Designing a minibinder against Holo

The binder covers a patch of Holo, a protein from Actinomycetes, where short helices and loops present hydrophobic side chains flanked by acidic and basic ones.

The target sequence is MAIEDGWREVEAWIIDQQDTDSRRAELEPDLDLFETGILTSLQVVELHVVIERAGGQKVDRMQIEPDNFRSLEAIQRKFFPGLLPQASQ

The starting binder, 94 residues long, is MRRLERLRRFLIELTLALAISILEDMRDYFGEPPDDLKEIFLRSESGREFLRLREEEFGNPEPESEEEARRAFRKVMERLEDFIEEYRRERRAQ

Predicted complex (target, then binder):
């Protein structure tokens, strides 16, 4: 799987975590996923698995830095470092 | 609500979620009795410090910045790391 396809898979997973009543079809790259409630603490743990399955960089759960999960661009930058940030679909 | 207060609550919950996840994987990875590794952790010196720091570093006094909150988070997680290193060392000595 190409790294770009893995990133899109992770992005889609995050979008799917939203409540159906207030769901956005797209999330701005710098949107704060903690402040908005899109990611809870349990979802960060789950997201770690999603990232590794999608071919992102492996993460030692003991070394998790919360800021790396705080926005789409932070996640992409940390775990898919070969990609340029893109607003493409 | 204040952004710092939400981050503080998020990080407090994350320490527990990570501890549970990691300790469950350690039990499965080693194929190890006892079934209650989480209980062993919480009764250990490191686990007691983990719980104490969760309360004290996030709530008495509350962090005054996001950086302080992240530092509190790391300090709490280091107690879990201490337990894991001690547990692995004891396993090798057997």
């Amino acid at each position: 799987m190409a790294i770009e396809d893995g990133w899109r898979e992770v992005e889609a997973w995050i979008i799917d975590q939203q409540d159906t009543d207030s769901r956005r079809a797209e999330l701005e790259p710098d949107l704060d996923l903690f402040e908005t409630g899109i990611l809870t603490s349990l979802q960060v743990v789950e997201l770690h698995v999603v990232i590794e399955r999608a071919g992102g960089q492996k993460v030692d759960r003991m070394q998790i830095e919360p800021d790396n999960f705080r926005s789409l661009e932070a996640i992409q930058r940390k775990f898919f470092p070969g990609l340029l940030p893109q607003a493409s679909q | 609500m204040r952004r710092l207060e939400r981050l503080r609550r998020f990080l407090i919950e994350l320490t527990l979620a990570l501890a549970i996840s990691i300790l469950e994987d350690m039990r499965d990875y080693f194929g190890e009795p006892p079934d209650d590794l989480k209980e062993i952790f919480l009764r250990s010196e490191s686990g007691r410090e983990f719980l104490r720091l969760r309360e004290e570093e996030f709530g008495n006094p509350e962090p005054e910045s996001e950086e302080e909150a992240r530092r509190a988070f790391r300090k709490v997680m280091e107690r879990l790391e201490d337990f894991i290193e001690e547990y692995r060392r004891e396993r090798r000595a057997q």

Binder helix 1 runs across the target's F34, S41, V44 and R61, while helix 4 meets its M62, P66 and D67. All structures and outcomes here are computed, so even a believable effect on binding is a prediction and not a measurement. Each step changes the binder and is compared with the running best, initially the starting design.

What comes of changing F to W at position 73 and E to Q at position 81? These helix 4 residues rest on the target's P66 and M62, respectively. The design ranks better and becomes the running best. Both contacts persist, and W73 adds a hydrogen bond to the backbone of target I64. That bond may help, though neither change is tested alone.

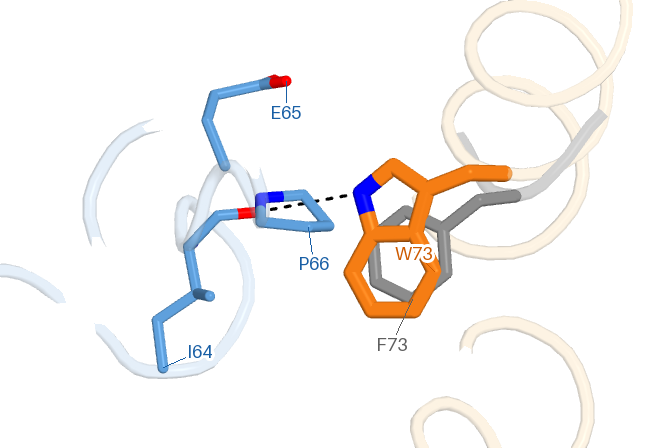
F to W at position 73 beside target I64, E65 and P66, with the old side chain gray, the new one orange and target residues blue. The close-ups each come from a single predicted structure, whose polar contacts are dashed; the text counts only contacts that most of the models share.

How does helix 4 respond to M to D at position 77 and L to Y at position 80? Both originals graze target M62, and M77 also brushes R61. Predicted affinity is far lower, and the pair is dropped. No reliable bound arrangement emerges. A charge and a bulky ring may fit poorly where greasy side chains sat.

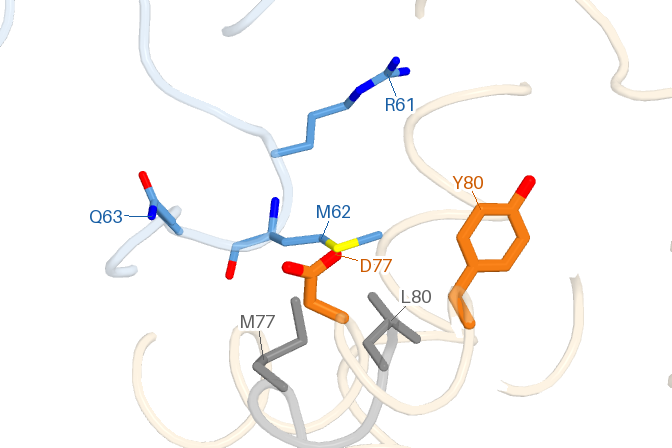
M to D at position 77 and L to Y at position 80, overlaid on the earlier pose near target R61, M62 and Q63.

What about L to Y at position 7 and A to N at position 17, in helix 1? L7 only skims target F34 and R70, and A17 skims S41 and V45. This variant outperforms in silico and is carried forward. Y7 settles against F34 and R70 and hydrogen bonds to target D67, while N17 bonds to S41 and touches L42. The larger side chains probably fill underused space, although the binder's F10 and L14 lose backbone hydrogen bonds to S41.

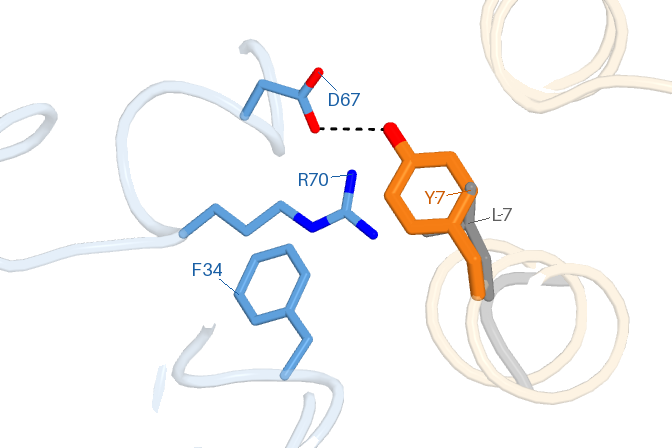
L to Y at position 7, with target F34, D67 and R70.

Does it matter if L goes to V at position 11 and R to K at position 70? L11 touches target P66, and the binder's R70 forms a salt bridge with target D67 while lying near the target's own R70. The ranking is about the same, so the running best stays. V11 and K70 preserve the P66 contact and the bridge, and easing the crowding of positive charges brings no evident gain.

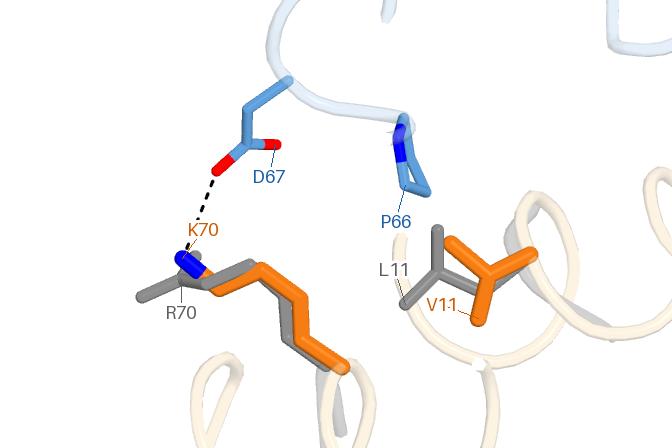
R to K at position 70 and L to V at position 11, with target P66 and D67.

What follows from F to R at position 10 and L to E at position 80? F10 nestles among target F34, T40, S41 and V44, and L80 lies against M62. The design ranks far worse and is discarded. Its placement on the target is uncertain, plausibly because both changes put charges on largely nonpolar surfaces.

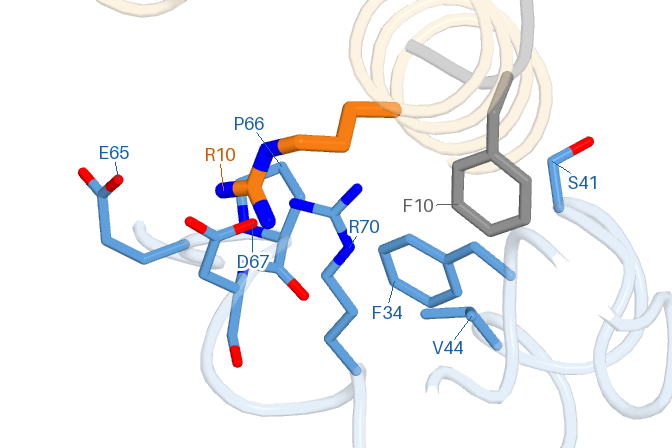
F to R at position 10, superimposed on the earlier pose near target F34, S41 and V44.

How do L to F at position 14 and L to M at positions 18 and 80 fare? L14 contacts target S41, V44 and P66, L18 contacts V45 and R61, and L80 meets M62. Predicted affinity is essentially unchanged, and the leucines stay. F14 and M80 keep the same partners, while M18 trades V45 for I64. These sites seem to accept other hydrophobic shapes.

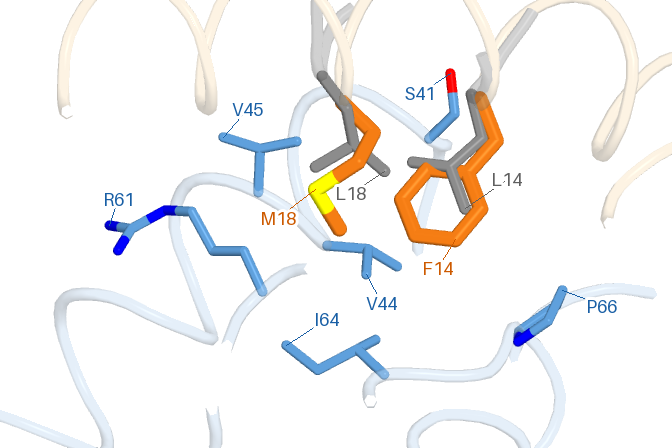
L to F at position 14 and L to M at position 18, with target S41, V44, V45, R61, I64 and P66.

What happens with E to Y at position 66 and R to K at position 74? These helix 4 residues form salt bridges with target R70 and E65, respectively. The variant underperforms by a wide margin in silico and is set aside. Y66 leans on R70 and hydrogen bonds to target E35, but K74 finds no lasting partner. Both bridges vanish, as do those from binder R3 and R6 to target D32 and E35, and this combined loss may explain the drop.

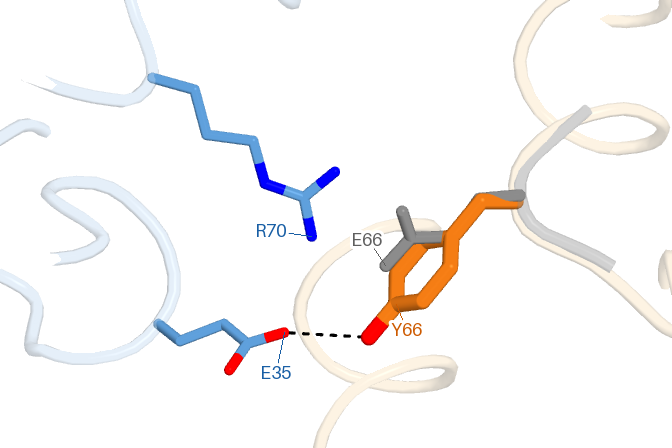
E to Y at position 66, with target E35 and R70.

What is the effect of Y to W at position 7, F to M at position 10 and E to Q at position 13? Y7 touches target F34 and R70 and bonds to D67, F10 occupies its site by F34, and E13 grazes S41. Predicted affinity is much lower, and none is kept. W7 reaches target P66 but loses the D67 bond, M10 gives up T40 and V44, and Q13 remains marginal. Disturbing two neighboring contacts together may be the cost.

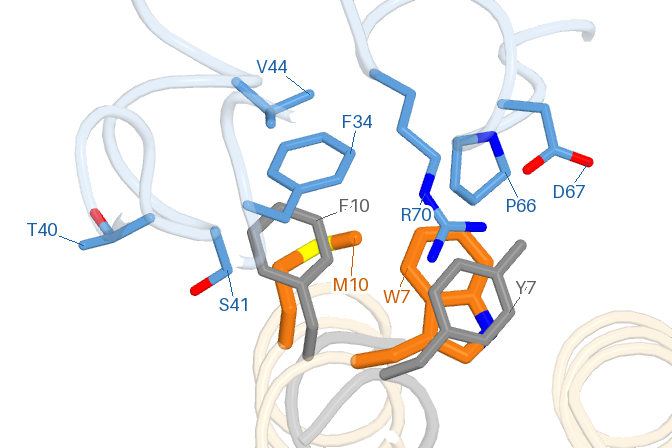
F to M at position 10 and Y to W at position 7, with target F34, T40, S41, V44, P66, D67 and R70.

Where do L to M at position 14 and L to Q at position 80 lead? L14 sits against target S41, V44 and P66, and L80 against M62. The design ranks worse and is not adopted. M14 retains its partners, whereas Q80 hardly reaches M62, which suggests that the polar side chain at 80 is the liability.

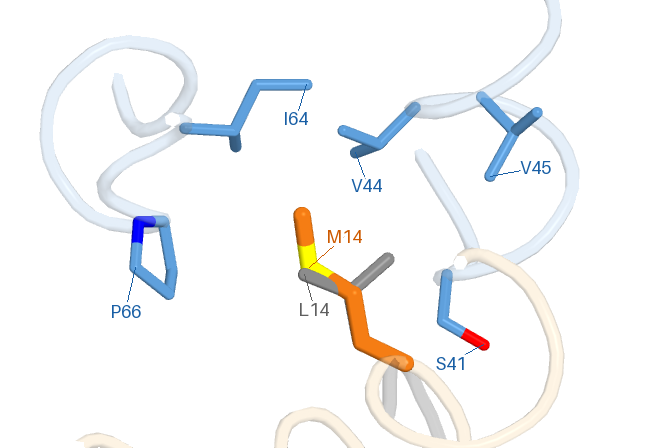
L to M at position 14, with target S41, V44, V45, I64 and P66.

And E to Y at position 13 with D to E at position 25? E13 has only a glancing contact with target S41, while D25 forms a salt bridge with R61. This pair ranks far worse, leaving the running best in place. Y13 still only grazes S41, and E25 keeps the bridge. Binder S21 loses a backbone hydrogen bond to R61, but the contacts do not explain so large a fall.

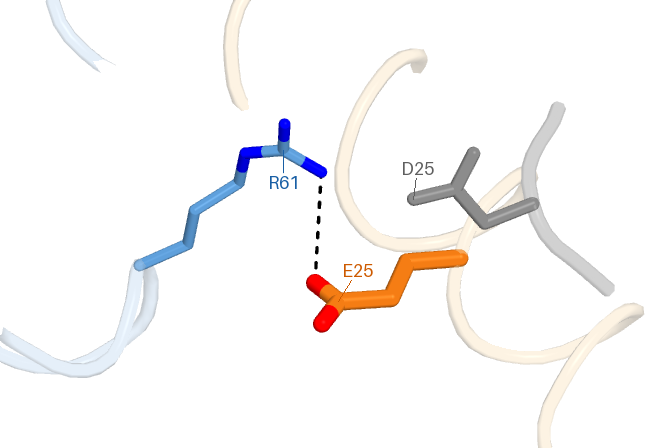
D to E at position 25, with target R61.

What do F to L at position 10 and W to F at position 73 do? F10 touches target F34, T40, S41 and V44, and W73 now contacts just P66. The variant holds level in silico and is not taken forward. L10 keeps F34 and T40, F73 keeps P66, and binder R6 gains contacts with target E35. Neither the ring at 10 nor the tryptophan appears essential.

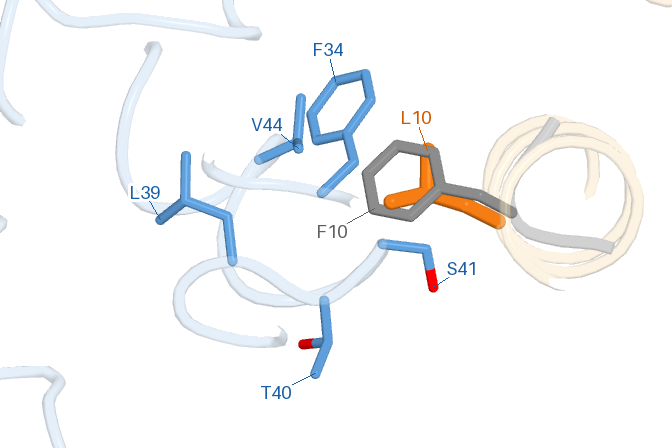
F to L at position 10, with target F34, L39, T40, S41 and V44.

What if E goes to D at position 13, I to E at position 22 and W to F at position 73? E13 brushes target S41, I22 lies against R61 and M62, and W73 rests on P66. Predicted affinity is higher, making this the running best. E22 forms a salt bridge with R61 and still touches M62, while D13 and F73 match their predecessors' contacts. The bridge is a candidate explanation, but the three changes arrive together.

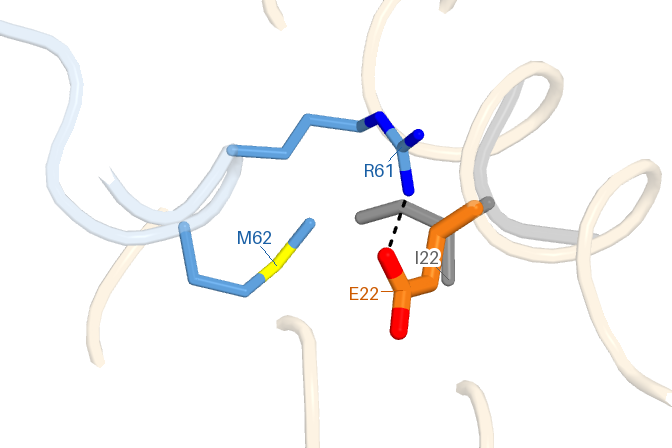
I to E at position 22, with target R61 and M62.

How does E to I at position 22 fare alongside E to A at position 78? E22 pairs with target R61 and touches M62, and E78 has no stable target partner. The design ranks about the same, and the running best stands. A78 stays clear of the target, and I22 contacts both R61 and M62. The bridge alone therefore seems unlikely to explain the preceding gain.

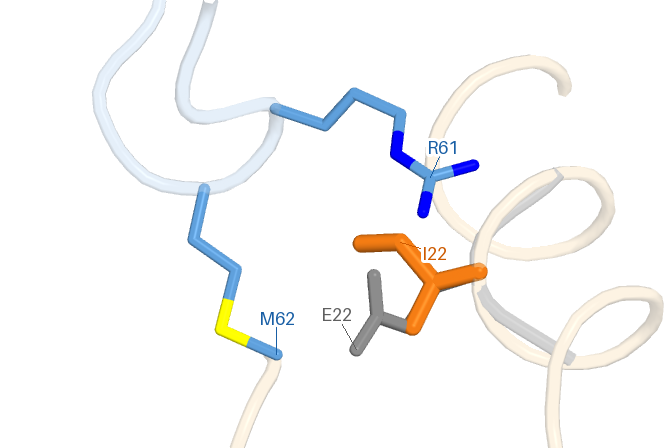
E to I at position 22, with target R61 and M62.

What results from R to E at position 3 and Y to L at position 7? R3 bridges to target D32, touches E35 and lies near R70, while Y7 contacts F34, R70 and D67. The variant underperforms in silico and is dropped. E3 loses the bridge and brings its negative charge close to E35, and L7 makes only faint contact. Repulsion and poorer packing could both contribute.

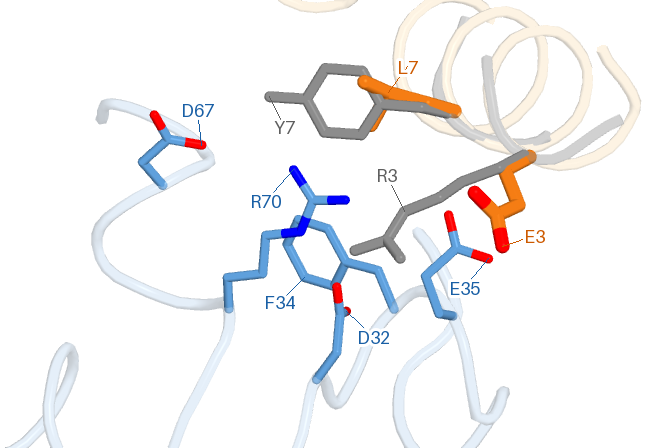
R to E at position 3 and Y to L at position 7, with target D32, F34, E35, D67 and R70.

What about E to I at position 22 with F to E at position 30? E22 engages target R61 and M62, while F30, in a loop, makes no consistent target contact. Predicted affinity holds about steady, and neither change is kept. E30 also stays off the target, and I22 again seems an adequate partner for R61 and M62.

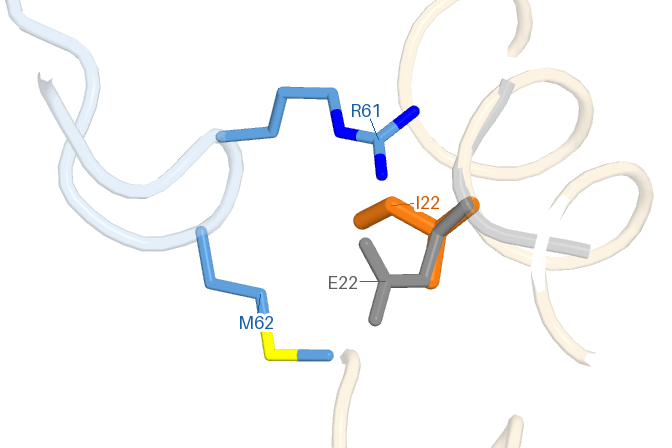
E to I at position 22, beside target R61 and M62.

How do R to H at position 3 and L to V at position 80 compare? R3 pairs with target D32 and touches E35, and L80 meets M62. They rank about level with the running best, which stays. H3 retains the E35 contact without the bridge, and V80 still reaches M62. That bridge looks dispensable, and a smaller hydrophobic residue seems sufficient at 80.

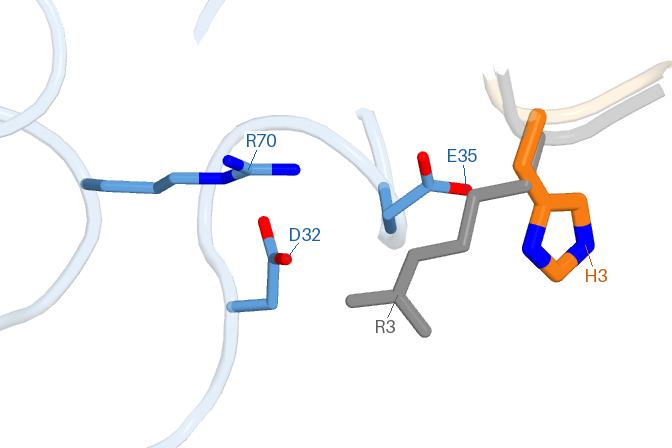
R to H at position 3, with target D32, E35 and R70.

What happens when E to I at position 22 comes with K to V at position 38? E22 contacts target R61 and M62, whereas K38, in helix 2, has no regular target contact. The design ranks worse and is discarded. I22 touches its usual partners, and V38 has none. Since I22 is tolerated in other steps, suspicion falls on valine, which may destabilize the helix.

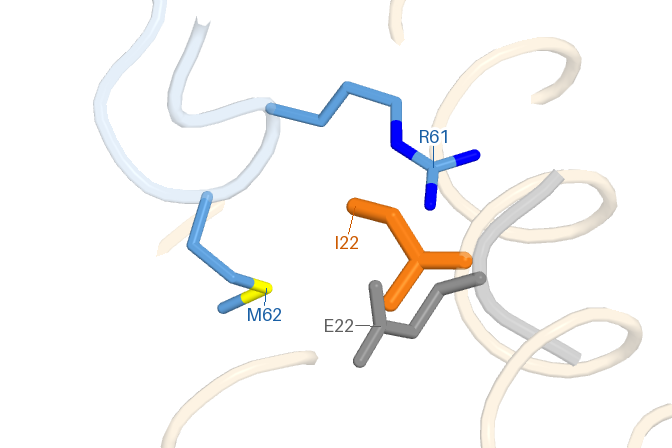
E to I at position 22, near target R61 and M62.

What comes of R to K at position 3, F to L at position 10 and E to P at position 66? R3 and E66 bridge to target D32 and R70, and F10 fills its site by F34. Performance in silico is about equal, so nothing is carried forward. K3 touches only target E35, L10 meets F34 and S41, and P66 of the binder has no steady partner. Neither lost bridge appears necessary.

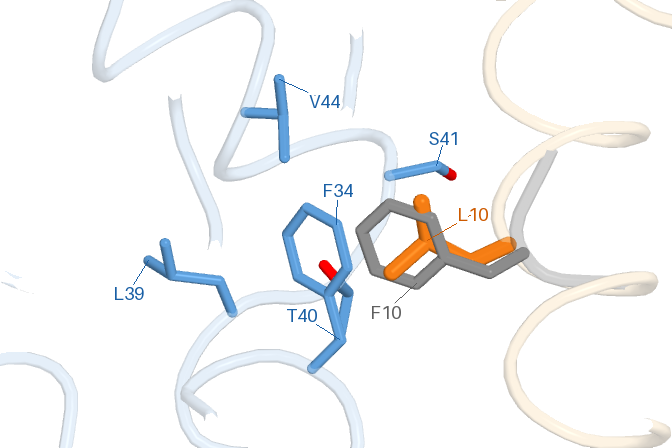
F to L at position 10, beside target F34, L39, T40, S41 and V44.

How does the design fare with F to H at position 10, N to Q at position 17 and S to E at position 21? F10 sits by target F34 and V44, while N17 and S21 hydrogen bond to S41 and R61. Predicted affinity is lower, and the changes are dropped. H10 loses V44, Q17 touches S41 and L42, and E21 touches V45 and R61, but both hydrogen bonds are gone. Those losses, or the more polar ring, may be responsible.

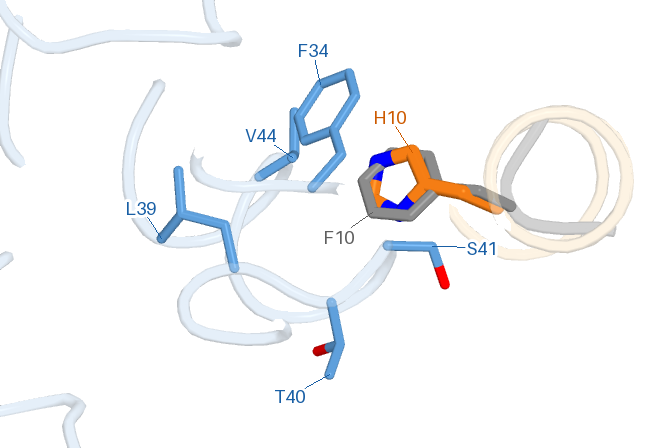
F to H at position 10, with target F34, L39, T40, S41 and V44.

The overall best is the design from the step that introduces D13 and E22. It also carries Y7, N17 and Q81, and it ranks far better than the start.

Its sequence is MRRLERYRRFLIDLTLNLAISELEDMRDYFGEPPDDLKEIFLRSESGREFLRLREEEFGNPEPESEEEARRAFRKVMERLQDFIEEYRRERRAQ

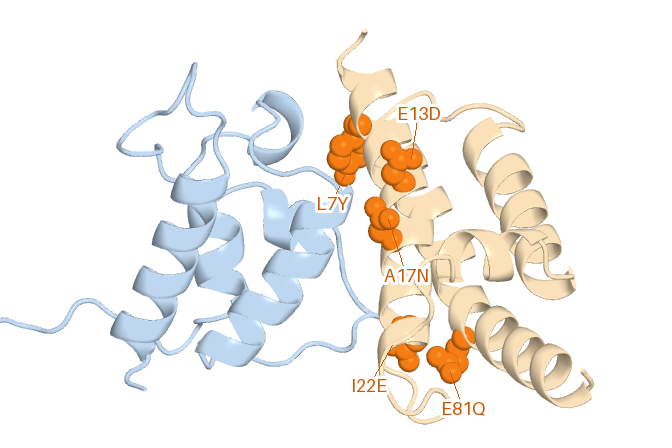
The final complex, with the target pale blue, the binder pale orange and side chains that differ from the start as orange spheres.

What does this target want from a binder? The predictions favor a hydrophobic center: F or L at binder position 10 against target F34, nonpolar residues at 11, 14 and 18 over P66, V44 and V45, an aromatic at 73 on P66, and M77 with L, M or V at 80 by M62. Around it, they favor Y7 bonding to target D67, N17 to S41, and S21 and D25 facing R61, with E or I at 22. Basic residues at binder positions 6, 70 and 74 complement target E35, D67 and E65, although some outer salt bridges can be spared.

The predictions disfavor charged or polar side chains at 10, 77 and 80, an acid at 3, and losing several salt bridges at once. M at 10, W or L at 7, and Q or Y at 13 also appear only in lower-ranked designs. Because the changes come in groups, these preferences remain inferences.